Student: The target is dUTP diphosphatase from Lactobacillaceae, an enzyme that hydrolyses dUTP.

Its sequence: MLDITQLLQDTIYFDNQIIEQRDLLLGPESHLKEILVHCDRSLANLYQPAISYDLSKTPAVPLSDHQILERYVAVLHWFLLFSAQKQWTHLVVMDEDSYHKLIQAKPVSKLADQDQQYLTIKHFLFTSYYTHRQADFRHAWRLLIKYGLVDLKLSTDAIMQEHERLIKENIR

The starting minibinder, 80 residues long: GQAQLARLKDFVQFQLDRVHKHQRRLKNVIKGGPGSPKAKHAIKIYKETIVFNKQSYKNALKAYKEYAVKLAKAEAAAAS

What site does it cover?

Tutor: The binder's first helix lies along target residues from D3 to E20, including Q9, I12 and Y13. Its second helix meets the target's L25 to P28 stretch and Q87. All structures and binding effects here are computed estimates that only experiments could confirm.

Student: Each trial makes swaps in the reference, the best binder so far. Is I45F with N59S likely to hurt the interaction?

Tutor: Yes, it is predicted to hurt. On the second helix, I45 rests against target loop residues L25, L26 and G27, and phenylalanine loses G27. S59 trades the hydrogen bond of N59 to target Q87 for bonds to the backbone of target Q87 and T89. The ring may fit the loop poorly, but either swap could be responsible.

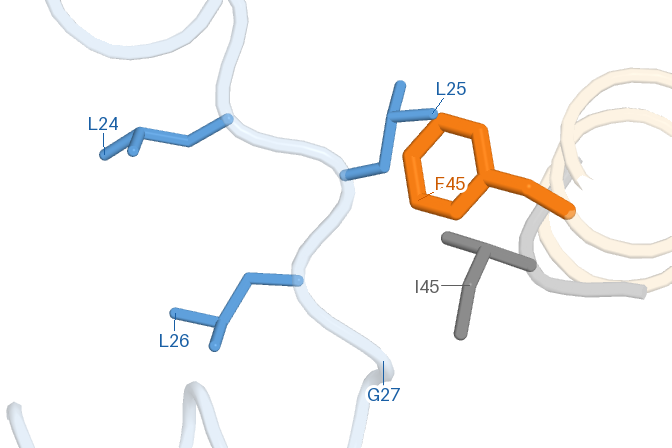
I45F beside target L24, L25, L26 and G27, with the old side chain gray, the new one orange and target residues blue. Throughout, dashed lines are the polar contacts of just the one model drawn; the text follows the consensus of the predictions, so the two can differ.

Student: Tell me whether the F14T variant gains or loses affinity.

Tutor: It loses predicted affinity. F14, on the first helix, covers target Q9, I12 and Y13, while threonine reaches only Y13. A small polar side chain probably leaves too much of that patch uncovered.

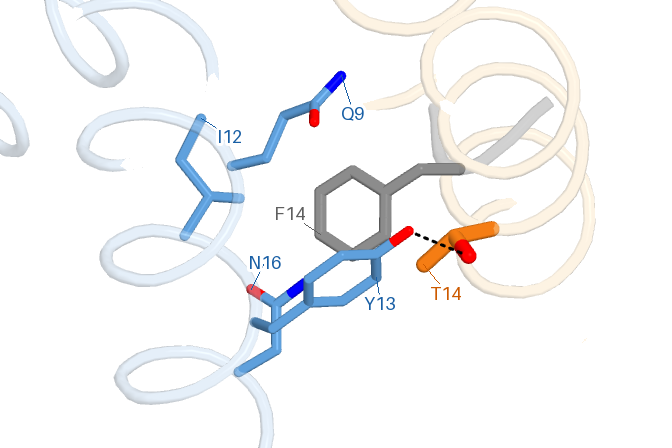
F14T with target Q9, I12, Y13 and N16.

Student: Where does R7H with I45H land relative to the reference?

Tutor: Far below it in predicted binding. The salt bridge from R7 to target D3 becomes a hydrogen bond, and H45 keeps only L25 of the target loop. Losing charge pairing and losing hydrophobic cover may both contribute.

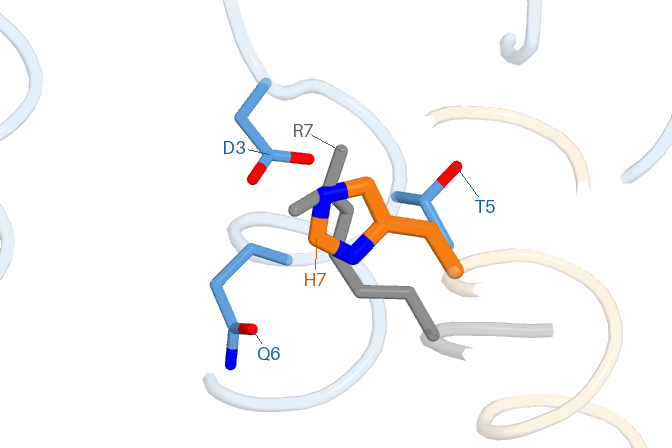
R7H with target D3, T5 and Q6.

Student: Does Q4T with F14Q weaken or strengthen binding?

Tutor: It weakens modelled binding greatly. Early in the first helix, T4 loses the hydrogen bond Q4 makes to target T5. Q14 only grazes target Q9, giving up I12 and Y13. That again suggests a poor place for a polar residue, though the swaps aren't separated.

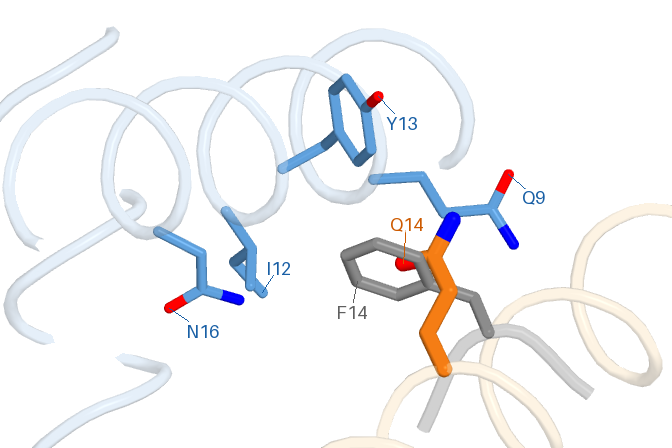
F14Q with target Q9, I12, Y13 and N16.

Student: Is R7Y with F11T likely to hurt?

Tutor: No, the predicted interaction stays about the same, so the reference stands. Y7 leaves target D3 to lie against Q6 and Q9. T11 replaces the ring's contacts on target L8, Q9 and I12 with a hydrogen bond to Q9. Gains may offset losses.

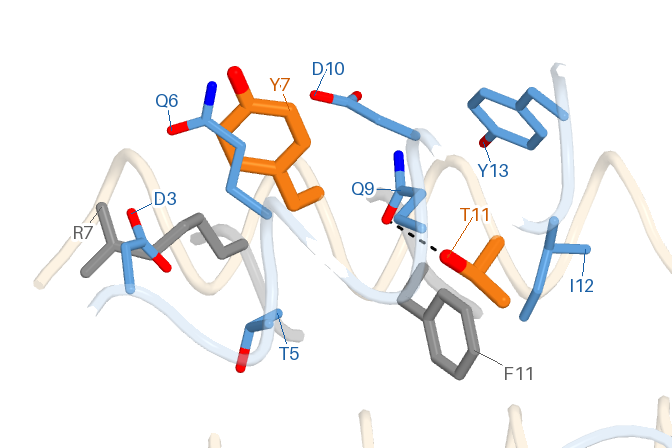
R7Y and F11T with target D3, T5, Q6, Q9, D10, I12 and Y13.

Student: Does the I45A and S56G variant gain or lose affinity?

Tutor: It is predicted to lose a great deal. In the reference, I45 covers the target's L25 loop and S56 hydrogen-bonds to target Q87. The variant can't be placed reliably, so its contacts are unknown. Alanine offers less hydrophobic surface, and glycine may loosen the helix.

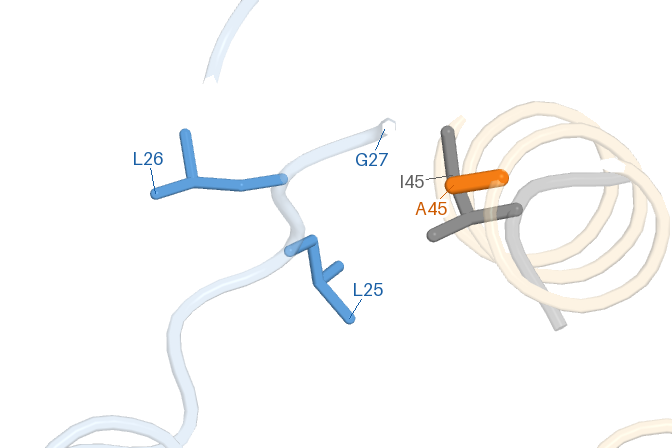
I45A with target L25, L26 and G27.

Student: Where does E48W with S56L land?

Tutor: Far below the reference, by prediction. On the second helix, W48 sits against target P28 just as glutamate does, while L56 loses the hydrogen bond to target Q87 and hardly reaches it. First-helix contacts shift too, so the added bulk may disturb how the binder sits.

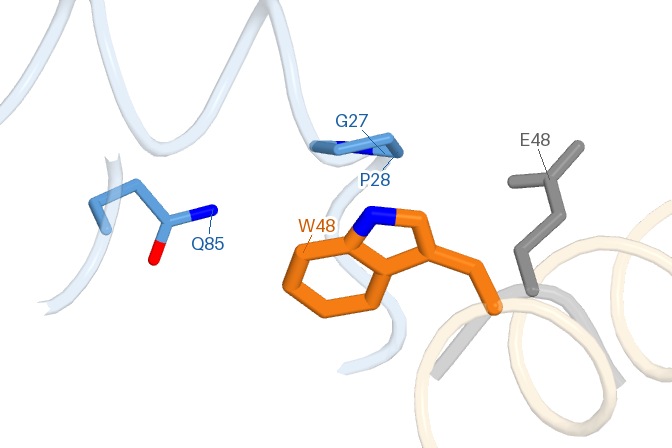
E48W with target G27, P28 and Q85.

Student: Does K21H weaken or strengthen binding?

Tutor: It strengthens predicted binding and becomes the reference. On the first helix, lysine's salt bridge with target E20 gives way to a histidine that both hydrogen-bonds to E20 and leans against it. That closer fit may help.

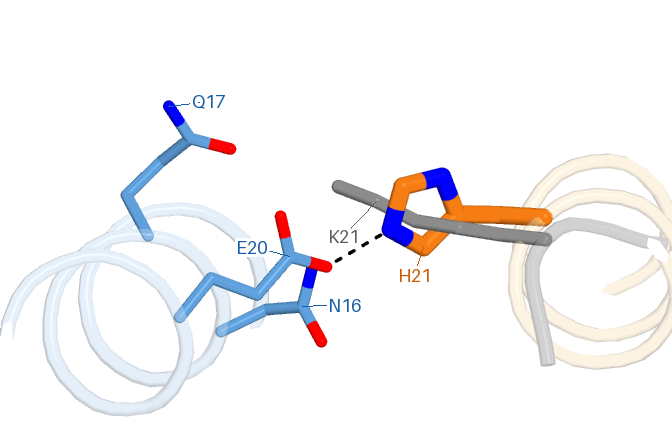
K21H with target N16, Q17 and E20.

Student: Is H22E with F52D likely to hurt the interaction?

Tutor: No, it is expected to help, and both swaps join K21H in the reference. Binder position 22 has no lasting target contact either way. On the second helix, F52 touches target P28, Q85 and Q87, with a backbone hydrogen bond to Q87, whereas D52 simply rests on Q87. Elsewhere, binder F11 gains target T5 and T89, and binder Q15 hydrogen-bonds to T89, while binder Q4 and R7 lose their hydrogen bonds to target T5 and Q6. The binder may be settling differently.

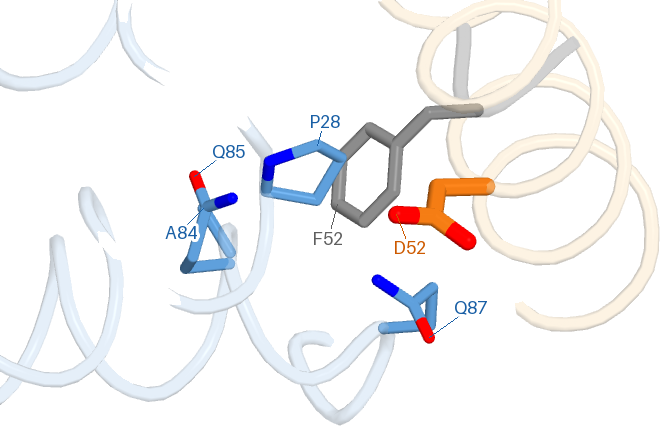
F52D with target P28, A84, Q85 and Q87.

Student: Tell me whether Q4E with L8H gains or loses affinity.

Tutor: It loses heavily in computed affinity. Binder Q4 now skims target V93, M94 and E96, so glutamate puts a negative charge near E96. Binder L8 brushes target T5 and V93, while H8 holds no stable contact. Binder G1 and Y67 also lose their hydrogen bonds to target E96. Repulsion is plausible, but either swap could matter.

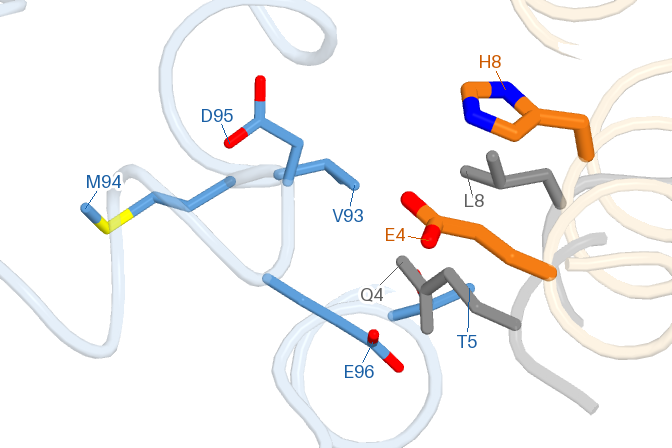
Q4E and L8H with target T5, V93, M94, D95 and E96.

Student: Where does the reversal H21K land?

Tutor: On par in the predictions, so H21 stays. The salt bridge to target E20 returns in place of the hydrogen bond. Either partner seems to suit E20 in this background, so histidine's earlier advantage may depend on context.

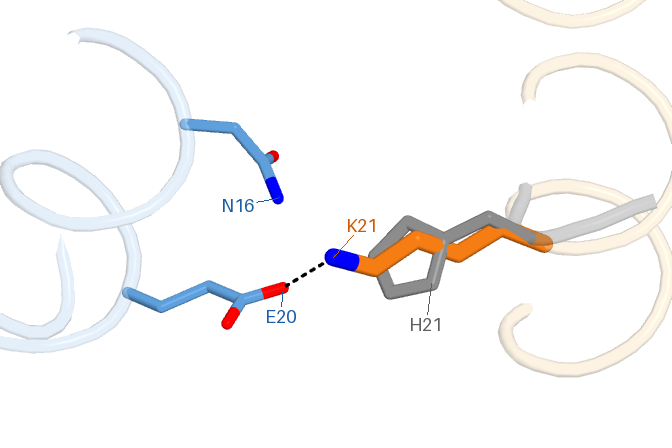
H21K with target N16 and E20.

Student: Does L8H alone weaken or strengthen binding?

Tutor: It sharply weakens predicted binding. Histidine keeps a faint touch on target V93 but none on T5, and binder Y67 stops resting against target E96. Such light contacts don't explain so large a loss.

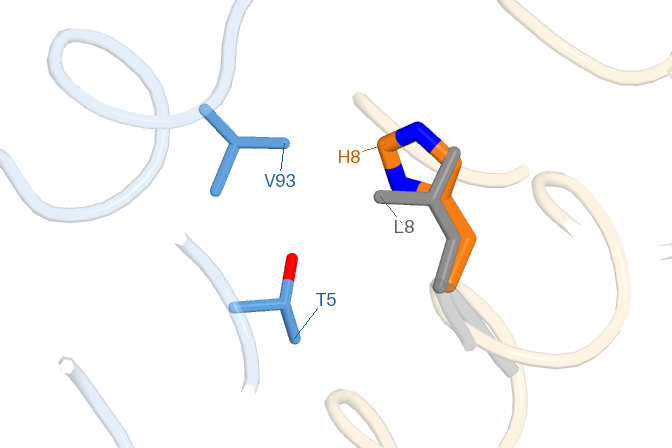
L8H with target T5 and V93.

Student: Is Q4E alone likely to hurt?

Tutor: Yes, it is predicted to hurt badly. E4 grazes target T5 and V93 where glutamine skims V93, M94 and E96, and binder Y67 again loses its packing against E96. An acid is probably unwelcome near the target's acidic D95, E96 and D97.

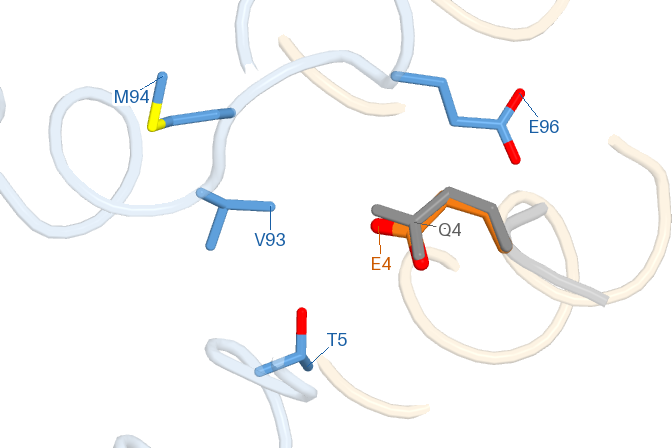
Q4E with target T5, V93, M94 and E96.

Student: Does the reversal E22H gain or lose affinity?

Tutor: It loses modelled affinity. Neither residue makes lasting target contact from this first-helix position, although binder Q15 loses its bond to target T89. This isolates a benefit of E22, perhaps through charge or helix stability, that direct contacts don't explain.

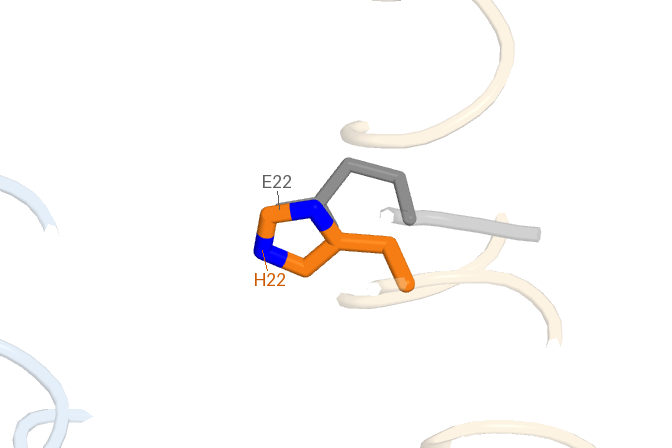
E22H, with no target residue close enough to be drawn.

Student: Where does D52T land relative to the reference?

Tutor: Below it in predicted binding. Threonine keeps target Q87 and adds P28, yet binder Q15 loses target T89 and binder F11 loses target T5. The local gain may come at the expense of the fit elsewhere.

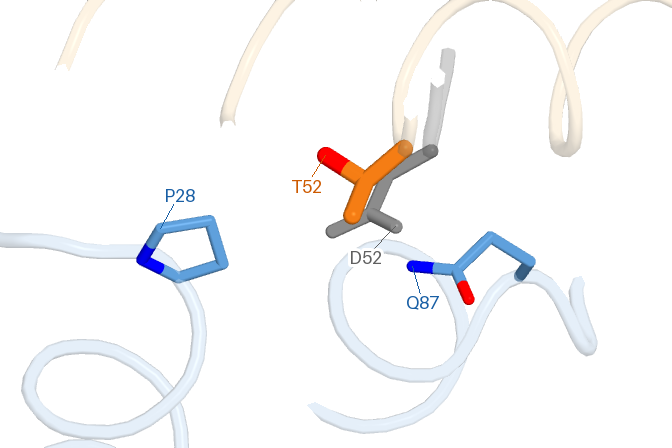
D52T with target P28 and Q87.

Student: Does Q4E with K27A weaken or strengthen binding?

Tutor: It greatly weakens computed binding. Position 27, on the first helix, stays clear of the target with either residue. E4 skims target V93, M94 and E96 as glutamine does, but binder Y67 loses its hold on E96. Since Q4E alone costs a lot, there is little to learn about K27A.

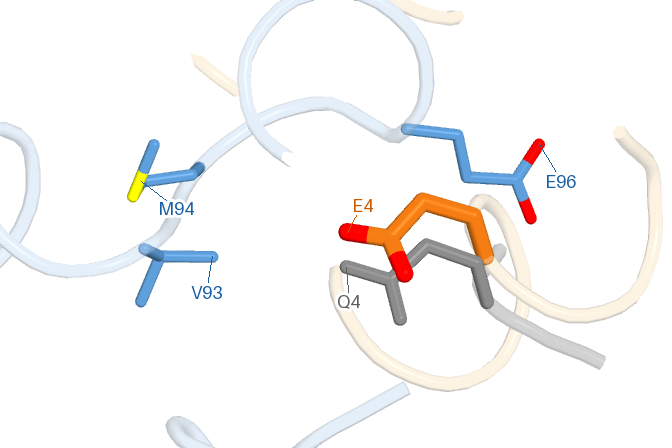
Q4E with target V93, M94 and E96.

Student: Is D52E likely to hurt the interaction?

Tutor: Yes, the prediction is that it does. Glutamate keeps the charge but contacts target P28 instead of Q87, and the bond from binder Q15 to target T89 disappears. Charge alone seems insufficient, and aspartate's shorter reach may matter.

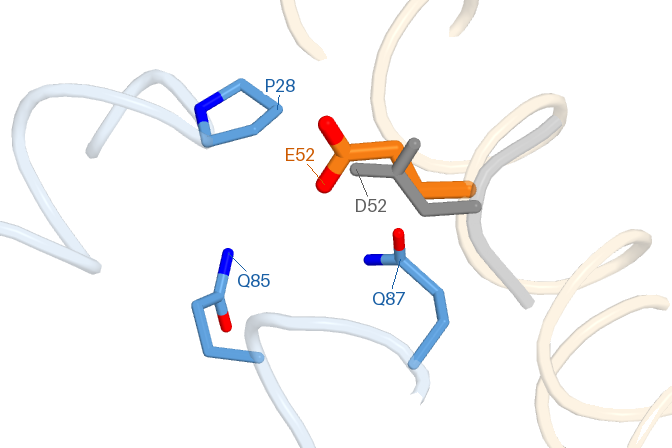
D52E with target P28, Q85 and Q87.

Student: Tell me whether F14M gains or loses affinity.

Tutor: It loses much of its predicted affinity. Methionine keeps target Q9 and I12 and adds Y13, but contacts rearrange elsewhere, with binder Q15 losing target T89 and binder H41 losing target L25. A rigid ring may seat the helix better than a flexible chain.

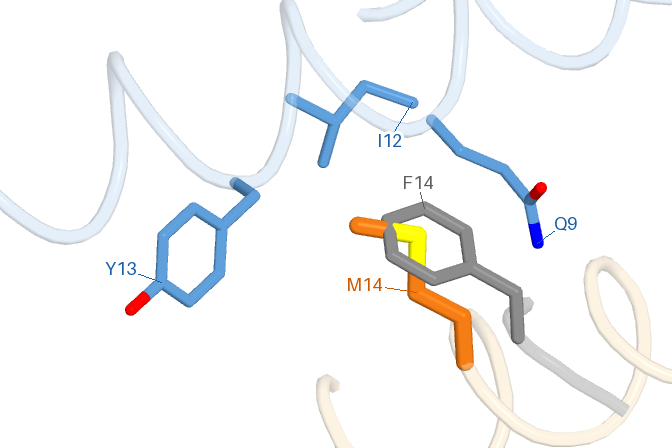
F14M with target Q9, I12 and Y13.

Student: Which design is best overall?

Tutor: The one carrying K21H, H22E and F52D. It is predicted to bind far better than the start, and its interface is modelled with confidence.

Its sequence: GQAQLARLKDFVQFQLDRVHHEQRRLKNVIKGGPGSPKAKHAIKIYKETIVDNKQSYKNALKAYKEYAVKLAKAEAAAAS

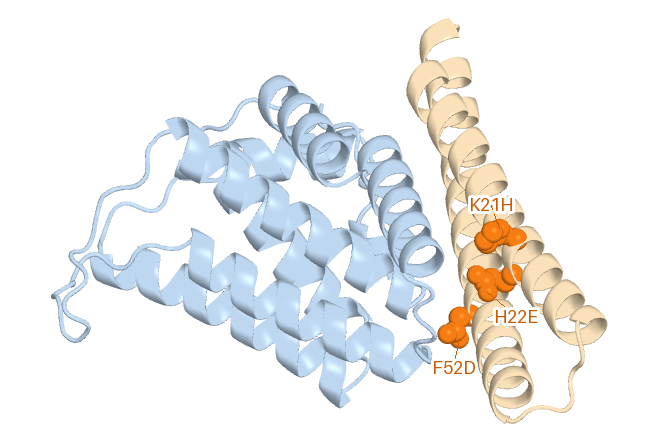
The whole final complex, with the target pale blue, the binder pale orange and the side chains changed by K21H, H22E and F52D as orange spheres.

Student: What does this target want from a binder?

Tutor: On the first helix, the predictions favor an aromatic F14 over target Q9 and I12, a hydrogen-bonding Q15 for target T89, and histidine or lysine at 21 for target E20. F11 covers target T5, L8, Q9 and T89, though threonine is tolerated there alongside R7Y in the starting design. E22 helps without touching.

On the second helix, they favor a branched, hydrophobic I45 on the target's L25 loop, and a short D52 with polar S56 and N59 around target Q87. The evidence for positions 45, 56 and 59 comes only from paired swaps. The target's acidic patch takes hydrogen bonds at E96 from binder G1 and Y67, and salt bridges at D95 and D97 from binder K70.

In the binder, the predictions argue against glutamate at 4, histidine for leucine at 8, polar or flexible replacements at 14, and threonine or glutamate at 52. They also favor judging a swap across the whole interface, since a new local contact can come with losses farther away.